The target was taurine--pyruvate aminotransferase from Pseudomonadota.

Target sequence: MAIANLKALRDENHVTNVRDNTGPYLQKTLREVFDNHPLIGEVQGTGLVAALQFAEDKSTRRRFANENELAWRCRTIGFEEGVIIRSTLGRMIMAPALIAGRSELDELVEKTKRAIDRTAKEAGLL

Starting antibody Fv, numbered sequentially along each chain: VH: QVQLVQSGAEVKKPGASVKVSCKASGYTFTDYNIHWVRQAPGQGLEWMGYIDPDDGSTKYNEKFKGKATMTSDTSASTAYMELSSLRSDDTAVYYCARLPKGYVGMDYWGQGTTVTVSS VL: DIVMTQSPSTLSASVGDRVTITCKASQSVLFFLAWYQQKPGKAPKLLISDARTLESGVPSRFSGSGSGTEFTLTISSLQPDDFATYFCQQIRKRIFTFGQGTKLEIK

A model of the two together, with the target as the first chain:
């Protein structure tokens, strides 16, 4: 009984923290980093779930013909950098743990940008 | 090869103005912002502002608003910075440098233009 | 405005020494920090971007570390070509401020 009550309170505290603190922080930080990035056409997400979309031409939102290969390669390079990125349909998707604090989110965003920039340089896009 | 080549040294009297040029080559000029940085004799680096050659938009360090005017000519791949109402403490080397959009670091710099303001 | 404070202002060292230069920001700049090398009469040269990314053609003895408000530039084994002035710069907020510089001199 006491253990179940403590677990429920802990889970509720993490959900509230994501809603009020770390979720808005991640979303704001990603837009600060990627809104002006030449190869990221869109930053999507809410809370601790986010996606970054490769774009060949940001003004027309034109996508790369090989966008799936770019996203897949970015996932692989992300692993080397120590960040977990899922790839689907030219998107790079991240979902850090609910317990992540702001400093862990900063590290996630930094490593994700490094992976994107390495992917782009490898492909001759930067 | 990426290059930024600046106009030559200038000697001016107080109250005059000067226009420094920065000609870019070896890359697509409109893809990068051009930043201006000054260095007074024996001093450190001071960021002045930038221009985006794609749309002509600018951002200035508040210290230099009204003093500096940054422009560009995309057909000539050239950025300009004009300093007005020169004073002796405007004596410095002025650099242009490019910054890739979304990047943290000015990767190519002009050679610098020495502006000397003396009576 | 974000104030960038470097230490030390002057550093004397010998070839082969390991040297560390620090840069502190008055508020968080995340990883939006660059390191530059400047030799007398020359334009600055970019060494490190994004706090830790070594620029192409820069020797591997240079490394950057830190995030947020504290950053370091390390030269693992000092070479004669490394005697210069080093600057950090933040590129997160409105005014892209430089540190005041660290002059690295031969001992």
């Amino acid at each position: 009984m006491a253990i179940a009550n403590l677990k429920a309170l802990r889970d509720e505290n993490h959900v509230t923290n994501v809603r009020d603190n770390t979720g808005p922080y991640l979303q704001k930080t990603l837009r600060e980093v990627f809104d002006n990035h030449p190869l990221i056409g869109e930053v999507q997400g809410t809370g601790l779930v986010a996606a970054l979309q490769f774009a060949e031409d940001k003004s027309t939102r034109r996508r790369f013909a090989n966008e799936n290969e770019l996203a897949w390669r970015c996932r692989t390079i992300g692993f080397e950098e120590g960040v977990i990125i899922r790839s689907t349909l030219g998107r790079m998707i991240m979902a850090p743990a609910l317990i992540a604090g702001r400093s862990e989110l900063d590290e996630l965003v930094e490593k994700t940008k490094r992976a994107i920039d390495r992917t782009a340089k490898e492909a001759g896009l930067l | 090869q990426v290059q930024l080549v600046q106009s030559g040294a200038e000697v001016k009297k107080p109250g005059a103005s000067v226009k420094v040029s920065c000609k870019a080559s070896g890359y697509t000029f409109t893809d990068y912002n051009i930043h201006w940085v000054r260095q007074a004799p024996g001093q450190g680096l001071e960021w002045m502002g930038y221009i985006d050659p794609d749309d002509g938009s600018t951002k200035y360090n508040e210290k230099f608003k009204g003093k500096a005017t940054m422009t560009s000519d995309t057909s000539a791949s050239t950025a300009y910075m004009e300093l007005s109402s020169l004073r002796s403490d405007d004596t410095a080397v002025y650099y242009c440098a490019r910054l890739p959009k979304g990047y943290v670091g000015m990767d190519y710099w002009g050679q610098g233009t020495t502006v000397t303001v003396s009576s | 405005d974000i104030v960038m404070t470097q230490s030390p202002s002057t550093l004397s060292a010998s070839v082969g020494d390991r040297v560390t230069i620090t840069c502190k920001a008055s508020q968080s700049v995340l990883f939006f920090l660059a390191w530059y090398q400047q030799k007398p009469g020359k334009a600055p040269k970019l060494l490190i971007s994004d706090a830790r990314t070594l620029e192409s053609g820069v020797p591997s003895r240079f490394s950057g570390s830190g995030s947020g408000t504290e950053f370091t530039l390390t030269i693992s084994s000092l070479q004669p070509d490394d005697f210069a002035t080093y600057f950090c710069q933040q590129i997160r907020k409105r005014i892209f401020t430089f540190g005041q510089g660290t002059k690295l001199e031969i001992k």

All structures here were computed rather than measured, so every effect on binding is a prediction.

Round 1 combined heavy N33Y with light F32L. Heavy N33, in CDR-H1, had no lasting contact with the target, while light F32, in CDR-L1, rested against target V33. With these mutations, the complex was predicted to form more readily, and the variant became the current lead. Heavy Y33 hydrogen-bonded to N36 in a target loop, light L32 gave up the contact with target V33, and heavy Y103 settled against target D117. The longer reach of tyrosine may have outweighed the lost packing, although neither mutation was tested alone.

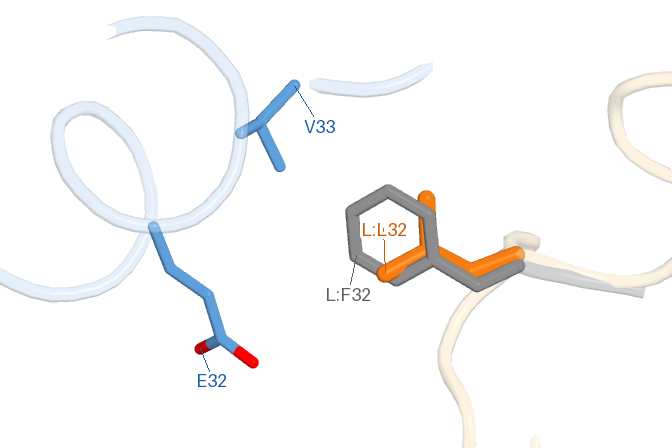
Light F32L beside target E32 and V33, with the old side chain in gray, the new one in orange and the target's residues in blue. Each close-up shows one of several predicted models, with close polar atoms joined by dashes; the text follows the consensus of the predictions, so the two can differ.

Round 2 tested light D50Y in CDR-L2. The aspartate formed a salt bridge with target K113 and also lay near the negative charge of target D117. Once D50Y was introduced, the Fv was modelled as a far weaker binder than the current lead, and the mutation was dropped. The variant could not be placed reliably on the target. Losing the charge pair, crowding the site with an aromatic ring, or both probably cost more than any relief of repulsion could repay.

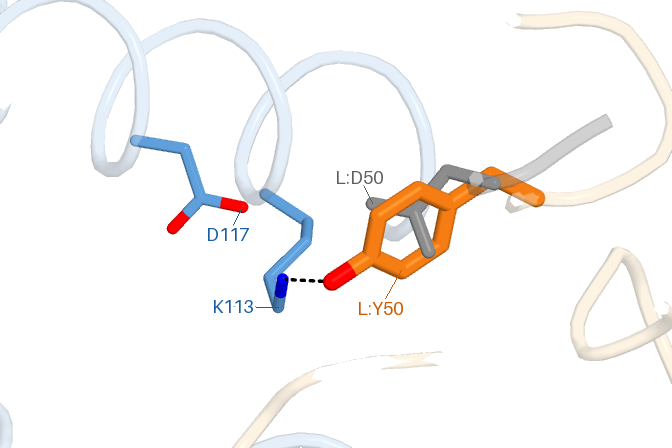
Light D50Y with target K113 and D117.

Round 3 paired heavy Y33Q with light R52E. Heavy Y33 held the hydrogen bond to target N36. Light R52, in CDR-L2, formed a salt bridge with target E110 and lay against target R114 despite their shared positive charge. With this pair included, the binder was expected to underperform the current lead by a wide margin, and neither mutation was kept. Heavy Q33 only grazed target N36. Light E52 now paired with target R114 but faced the like charge of target E110. Light R92 gained a hydrogen bond to target Y25 while losing its packing against target E32, and heavy Y103 came away from target D117. The reversed charge may have unsettled the wider interface, but its effect could not be separated from the loss of the tyrosine.

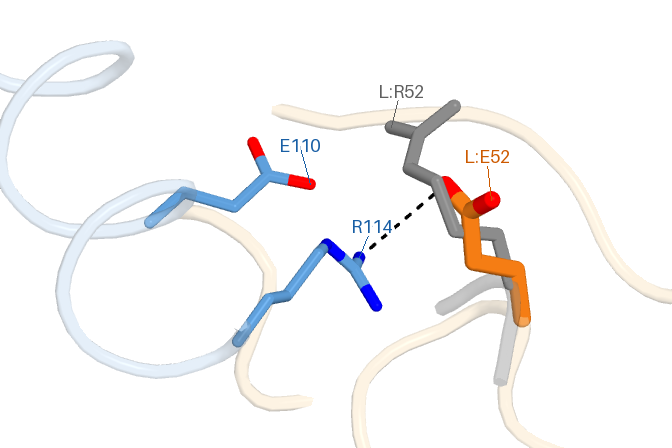
Light R52E with target E110 and R114.

Round 4 made the single mutation light K93N in CDR-L3, where the lysine only brushed target E32. After this change, the complex was predicted to form about as readily as before, and the current lead stayed in place. The asparagine made similarly faint contact. Although lysine and glutamate carry opposite charges, this lysine apparently had no productive pairing to lose.

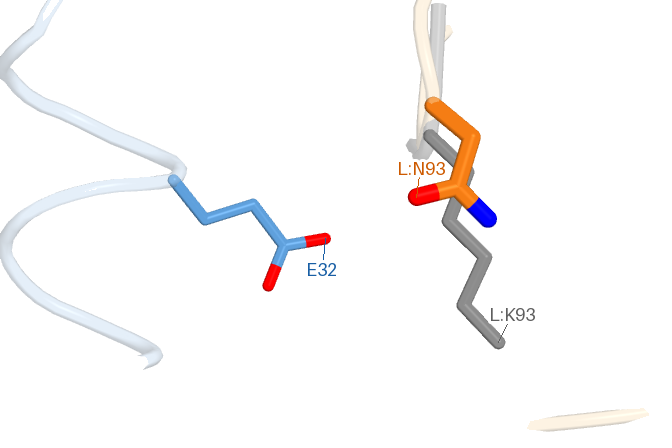
Light K93N near target E32.

Round 5 brought together heavy Y103H and light T53V/K93H. Heavy Y103, in CDR-H3, lay against target P38, D117 and L126. Light T53 hydrogen-bonded to target R114, and light K93 still skimmed target E32. Once these mutations were introduced, the Fv became a tighter binder in the prediction, and all were carried forward. Light H93 hydrogen-bonded to target E32, whereas heavy H103 had no persistent contact and light V53 scarcely reached target R114. The new hydrogen bond was a plausible contributor, since neither lysine nor asparagine had made it. Contacts were also lost, however, and no single mutation could be given the credit.

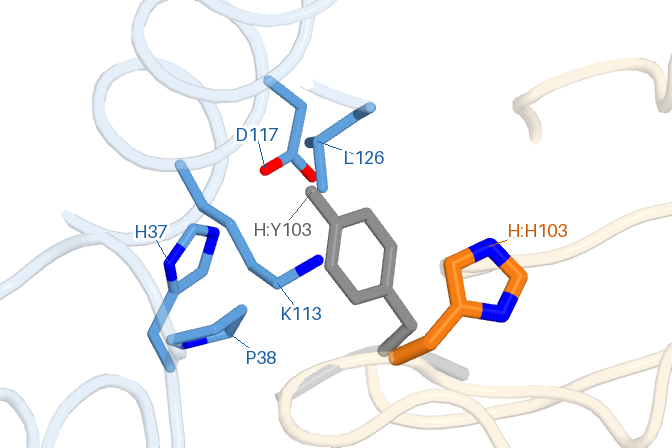
Heavy Y103H among target H37, P38, K113, D117 and L126.

Round 6 tested light V53P/R92N/R94N. Light V53 was in marginal contact with target R114. In CDR-L3, light R92 lay along target E32 and formed a salt bridge with it, and light R94 hydrogen-bonded to target N36. As long as it carried this set, the binder was expected to fall far behind the current lead, so the set was discarded. No dependable bound structure emerged. Removing the salt bridge was one likely cost, as asparagine is both short and neutral, and proline may also have strained the CDR-L2 backbone.

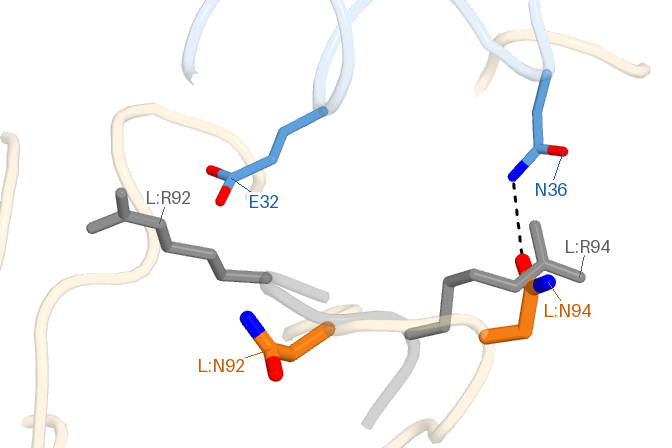
Light R92N/R94N with target E32 and N36.

Round 7 introduced light F31R/V53I. The ring of light F31, in CDR-L1, nestled among target V33, V109, E110 and K113, all on helices, while light V53 sat at the edge of target R114. With these mutations, the complex was predicted to form far less readily, and the current lead was retained. The binding arrangement was too uncertain for contacts to be read. Valine to isoleucine was the milder change chemically, so suspicion fell on placing a charge against a largely nonpolar patch, though this round alone could not establish that.

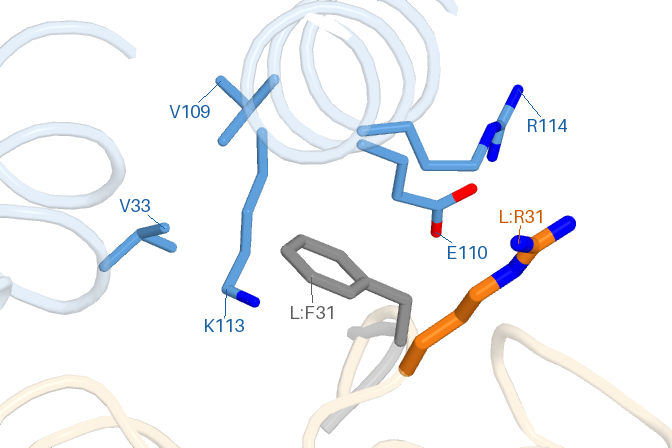
Light F31R with target V33, V109, E110, K113 and R114.

Round 8 tested light I91G, removing a CDR-L3 side chain that had no consistent contact with the target. Once the glycine was in place, the Fv was modelled as a tighter binder, and it became the current lead. Light G91 did not engage the target either, but heavy H103 now hydrogen-bonded to target K113 and D117. The benefit therefore seemed indirect. Less bulk or a more flexible backbone may have let the neighboring loops settle more comfortably against the target.

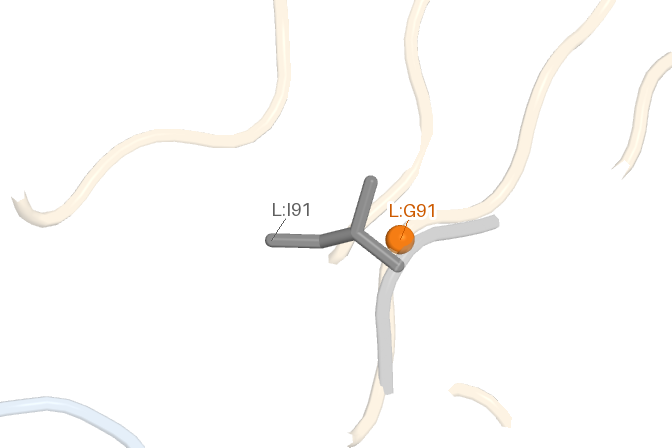
Light I91G, with no target residue close enough to be drawn.

Round 9 combined light D50N/S56T/R92Y. Light D50 and light R92 formed salt bridges with target K113 and E32, respectively, and light S56 had no regular partner on the target. With these mutations included, the binder was expected to underperform the current lead severely, and none was kept. The Fv shifted on the target. Light N50 only grazed target E110 and K113, light Y92 leaned on target E32 without a charge pair, and light T56 remained uninvolved. Heavy Y33 also lost its hold on target N36, and heavy H103 its hydrogen bond to target D117. The salt bridges had probably helped to orient the whole Fv, though their separate shares were unresolved.

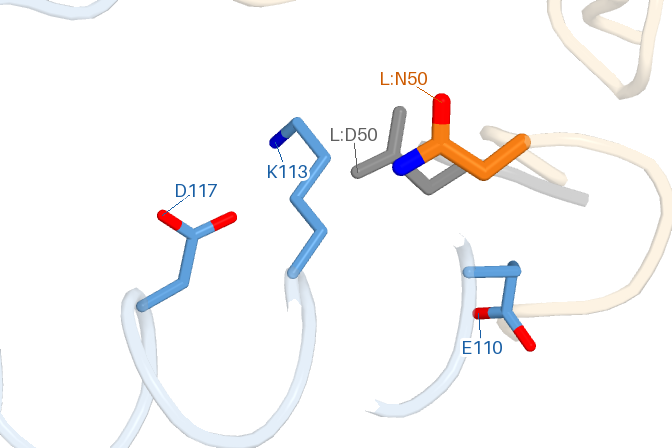
Light D50N with target E110, K113 and D117.

Round 10 tried light L30I in CDR-L1. The leucine made only glancing contact with target Y25, T29, E32, V33 and D106. With isoleucine there, the complex was predicted to form about as readily, and the current lead did not change. Light I30 rested against target D106, while light R92 lost its packing against target E32. This peripheral position appeared to accept either of the similarly sized hydrophobic side chains.

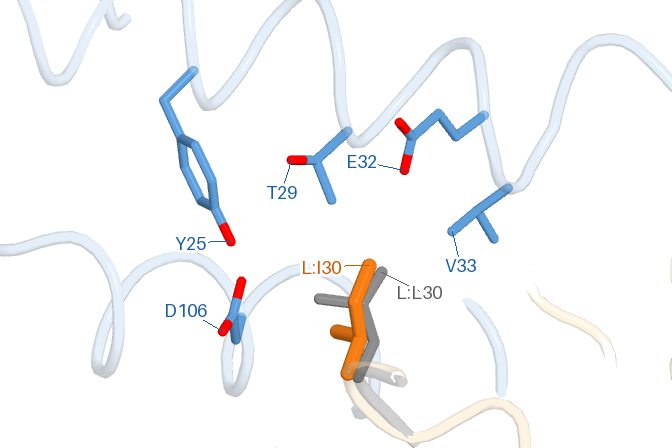
Light L30I near target Y25, T29, E32, V33 and D106.

Round 11 tested light F31R alone, again replacing the ring seated among target V33, V109, E110 and K113. Once the arginine was introduced, the Fv became a far weaker binder by computation, and the mutation was rejected. As in round 7, no trustworthy placement was found, but this time the loss belonged to F31R alone. Phenylalanine likely suited the target's valines and the aliphatic stems of its glutamate and lysine. Arginine would be costly to remove from water there and would bring a positive charge close to target K113.

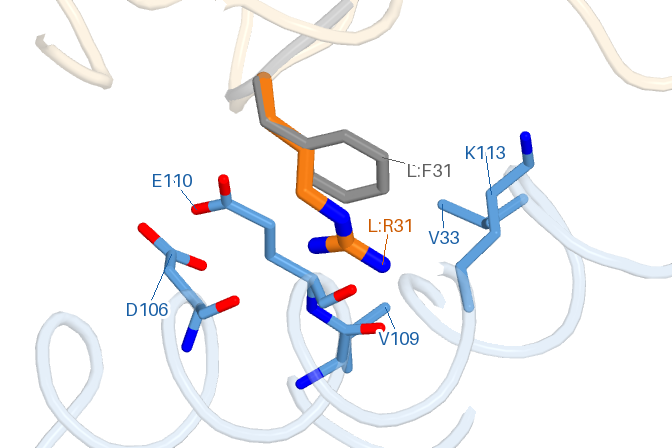
Light F31R, laid onto the earlier design's pose, with target V33, V109, E110 and K113.

Round 12 made heavy H103A, removing the imidazole that hydrogen-bonded to target K113 and D117. With alanine included, the binder was expected to track the current lead closely, and the histidine stayed. Heavy A103 made no sustained contact with the target, so the contacts did not explain the result. The hydrogen bonds may have been worth little more than the bonds to water they replaced, which also made them a doubtful explanation for the gain in round 8.

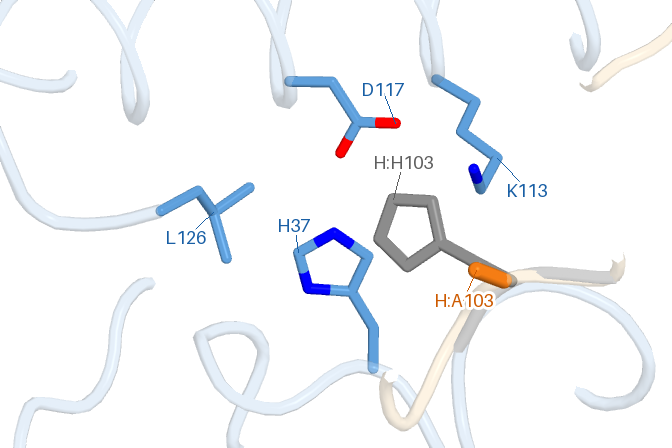
Heavy H103A with target H37, K113, D117 and L126.

Round 13 tested light R94Q. In the current lead, this arginine only just reached target N36. After the mutation, the complex was predicted to form about as readily, and the change was not adopted. Light Q94 was equally marginal, and heavy Y33 lost both its hydrogen bond and its packing with target N36. Light R94 thus seemed dispensable in this background, and even the contact made by heavy Y33 could apparently lapse without a clear penalty.

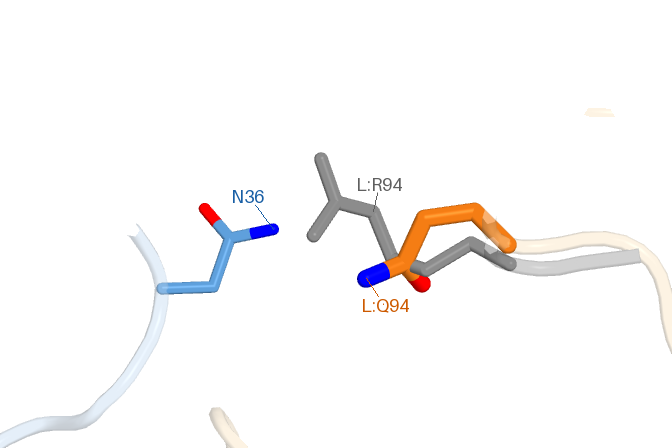
Light R94Q near target N36.

Round 14 introduced heavy Y33I/K101E/G102S. Heavy Y33 lay against target N36 and hydrogen-bonded to it. In CDR-H3, heavy K101 skimmed target N36 and P38, and the backbone of heavy G102 hydrogen-bonded to the backbone of target N36 and to target K113. Once these mutations were introduced, the Fv was modelled as a much weaker binder, and the current lead stood. Heavy I33 had no stable contact, and heavy E101 only brushed target N36, H37 and P38. Heavy S102 pressed against target H37 and P38, keeping the bond to target K113 but not the one to N36. Heavy H103 lost its hydrogen bonds as well. Since contacts of heavy Y33 and H103 had each been lost earlier at little cost, the serine may have done harm by displacing a closely fitted backbone, but the mutations were not separated.

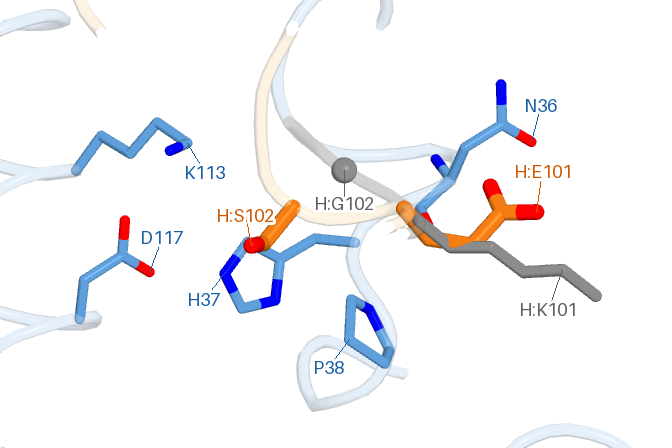
Heavy K101E/G102S with target N36, H37, P38, K113 and D117.

The best design overall was the lead from round 8, carrying heavy N33Y/Y103H and light F32L/T53V/I91G/K93H. It was predicted to bind far better than the starting Fv, and its interface was modelled with confidence.

Final sequence: VH: QVQLVQSGAEVKKPGASVKVSCKASGYTFTDYYIHWVRQAPGQGLEWMGYIDPDDGSTKYNEKFKGKATMTSDTSASTAYMELSSLRSDDTAVYYCARLPKGHVGMDYWGQGTTVTVSS VL: DIVMTQSPSTLSASVGDRVTITCKASQSVLFLLAWYQQKPGKAPKLLISDARVLESGVPSRFSGSGSGTEFTLTISSLQPDDFATYFCQQGRHRIFTFGQGTKLEIK

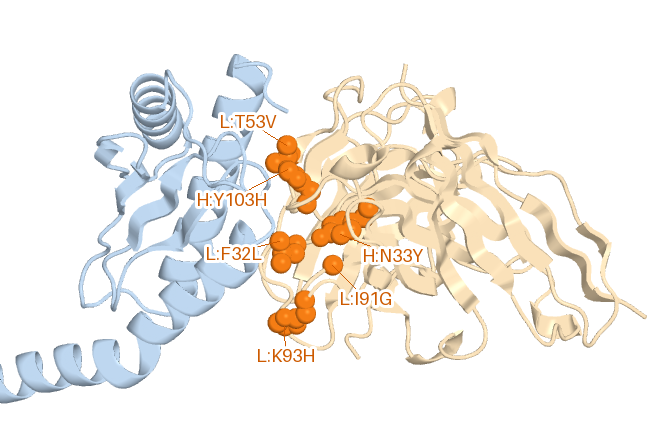
The whole final complex, with the target in pale blue, the binder in pale orange and the side chains that differ from the start as orange spheres.

Taken together, the predictions favored a hydrophobic ring at light 31, seated among target V33, V109, E110 and K113, with complementary charges around it. These were an aspartate at light 50 for target K113, an arginine at light 52 for target E110 and an arginine at light 92 for target E32. Single mutations supported the importance of light F31 and D50, whereas the case for the arginines rested on combined changes. Glycine was favored over isoleucine at light 91, despite making no direct contact. Less certainly, the predictions favored glycine at heavy 102 and tyrosine at heavy 33 beside target N36, and histidine at light 93 beside target E32. Light 30, light 94 and heavy 103 each tolerated the single substitution tried. The changes to avoid, by these predictions, were a positive charge at light 31, a bulky neutral residue at light 50, and combinations that removed or reversed the charge pairs or disturbed the close backbone approach of CDR-H3.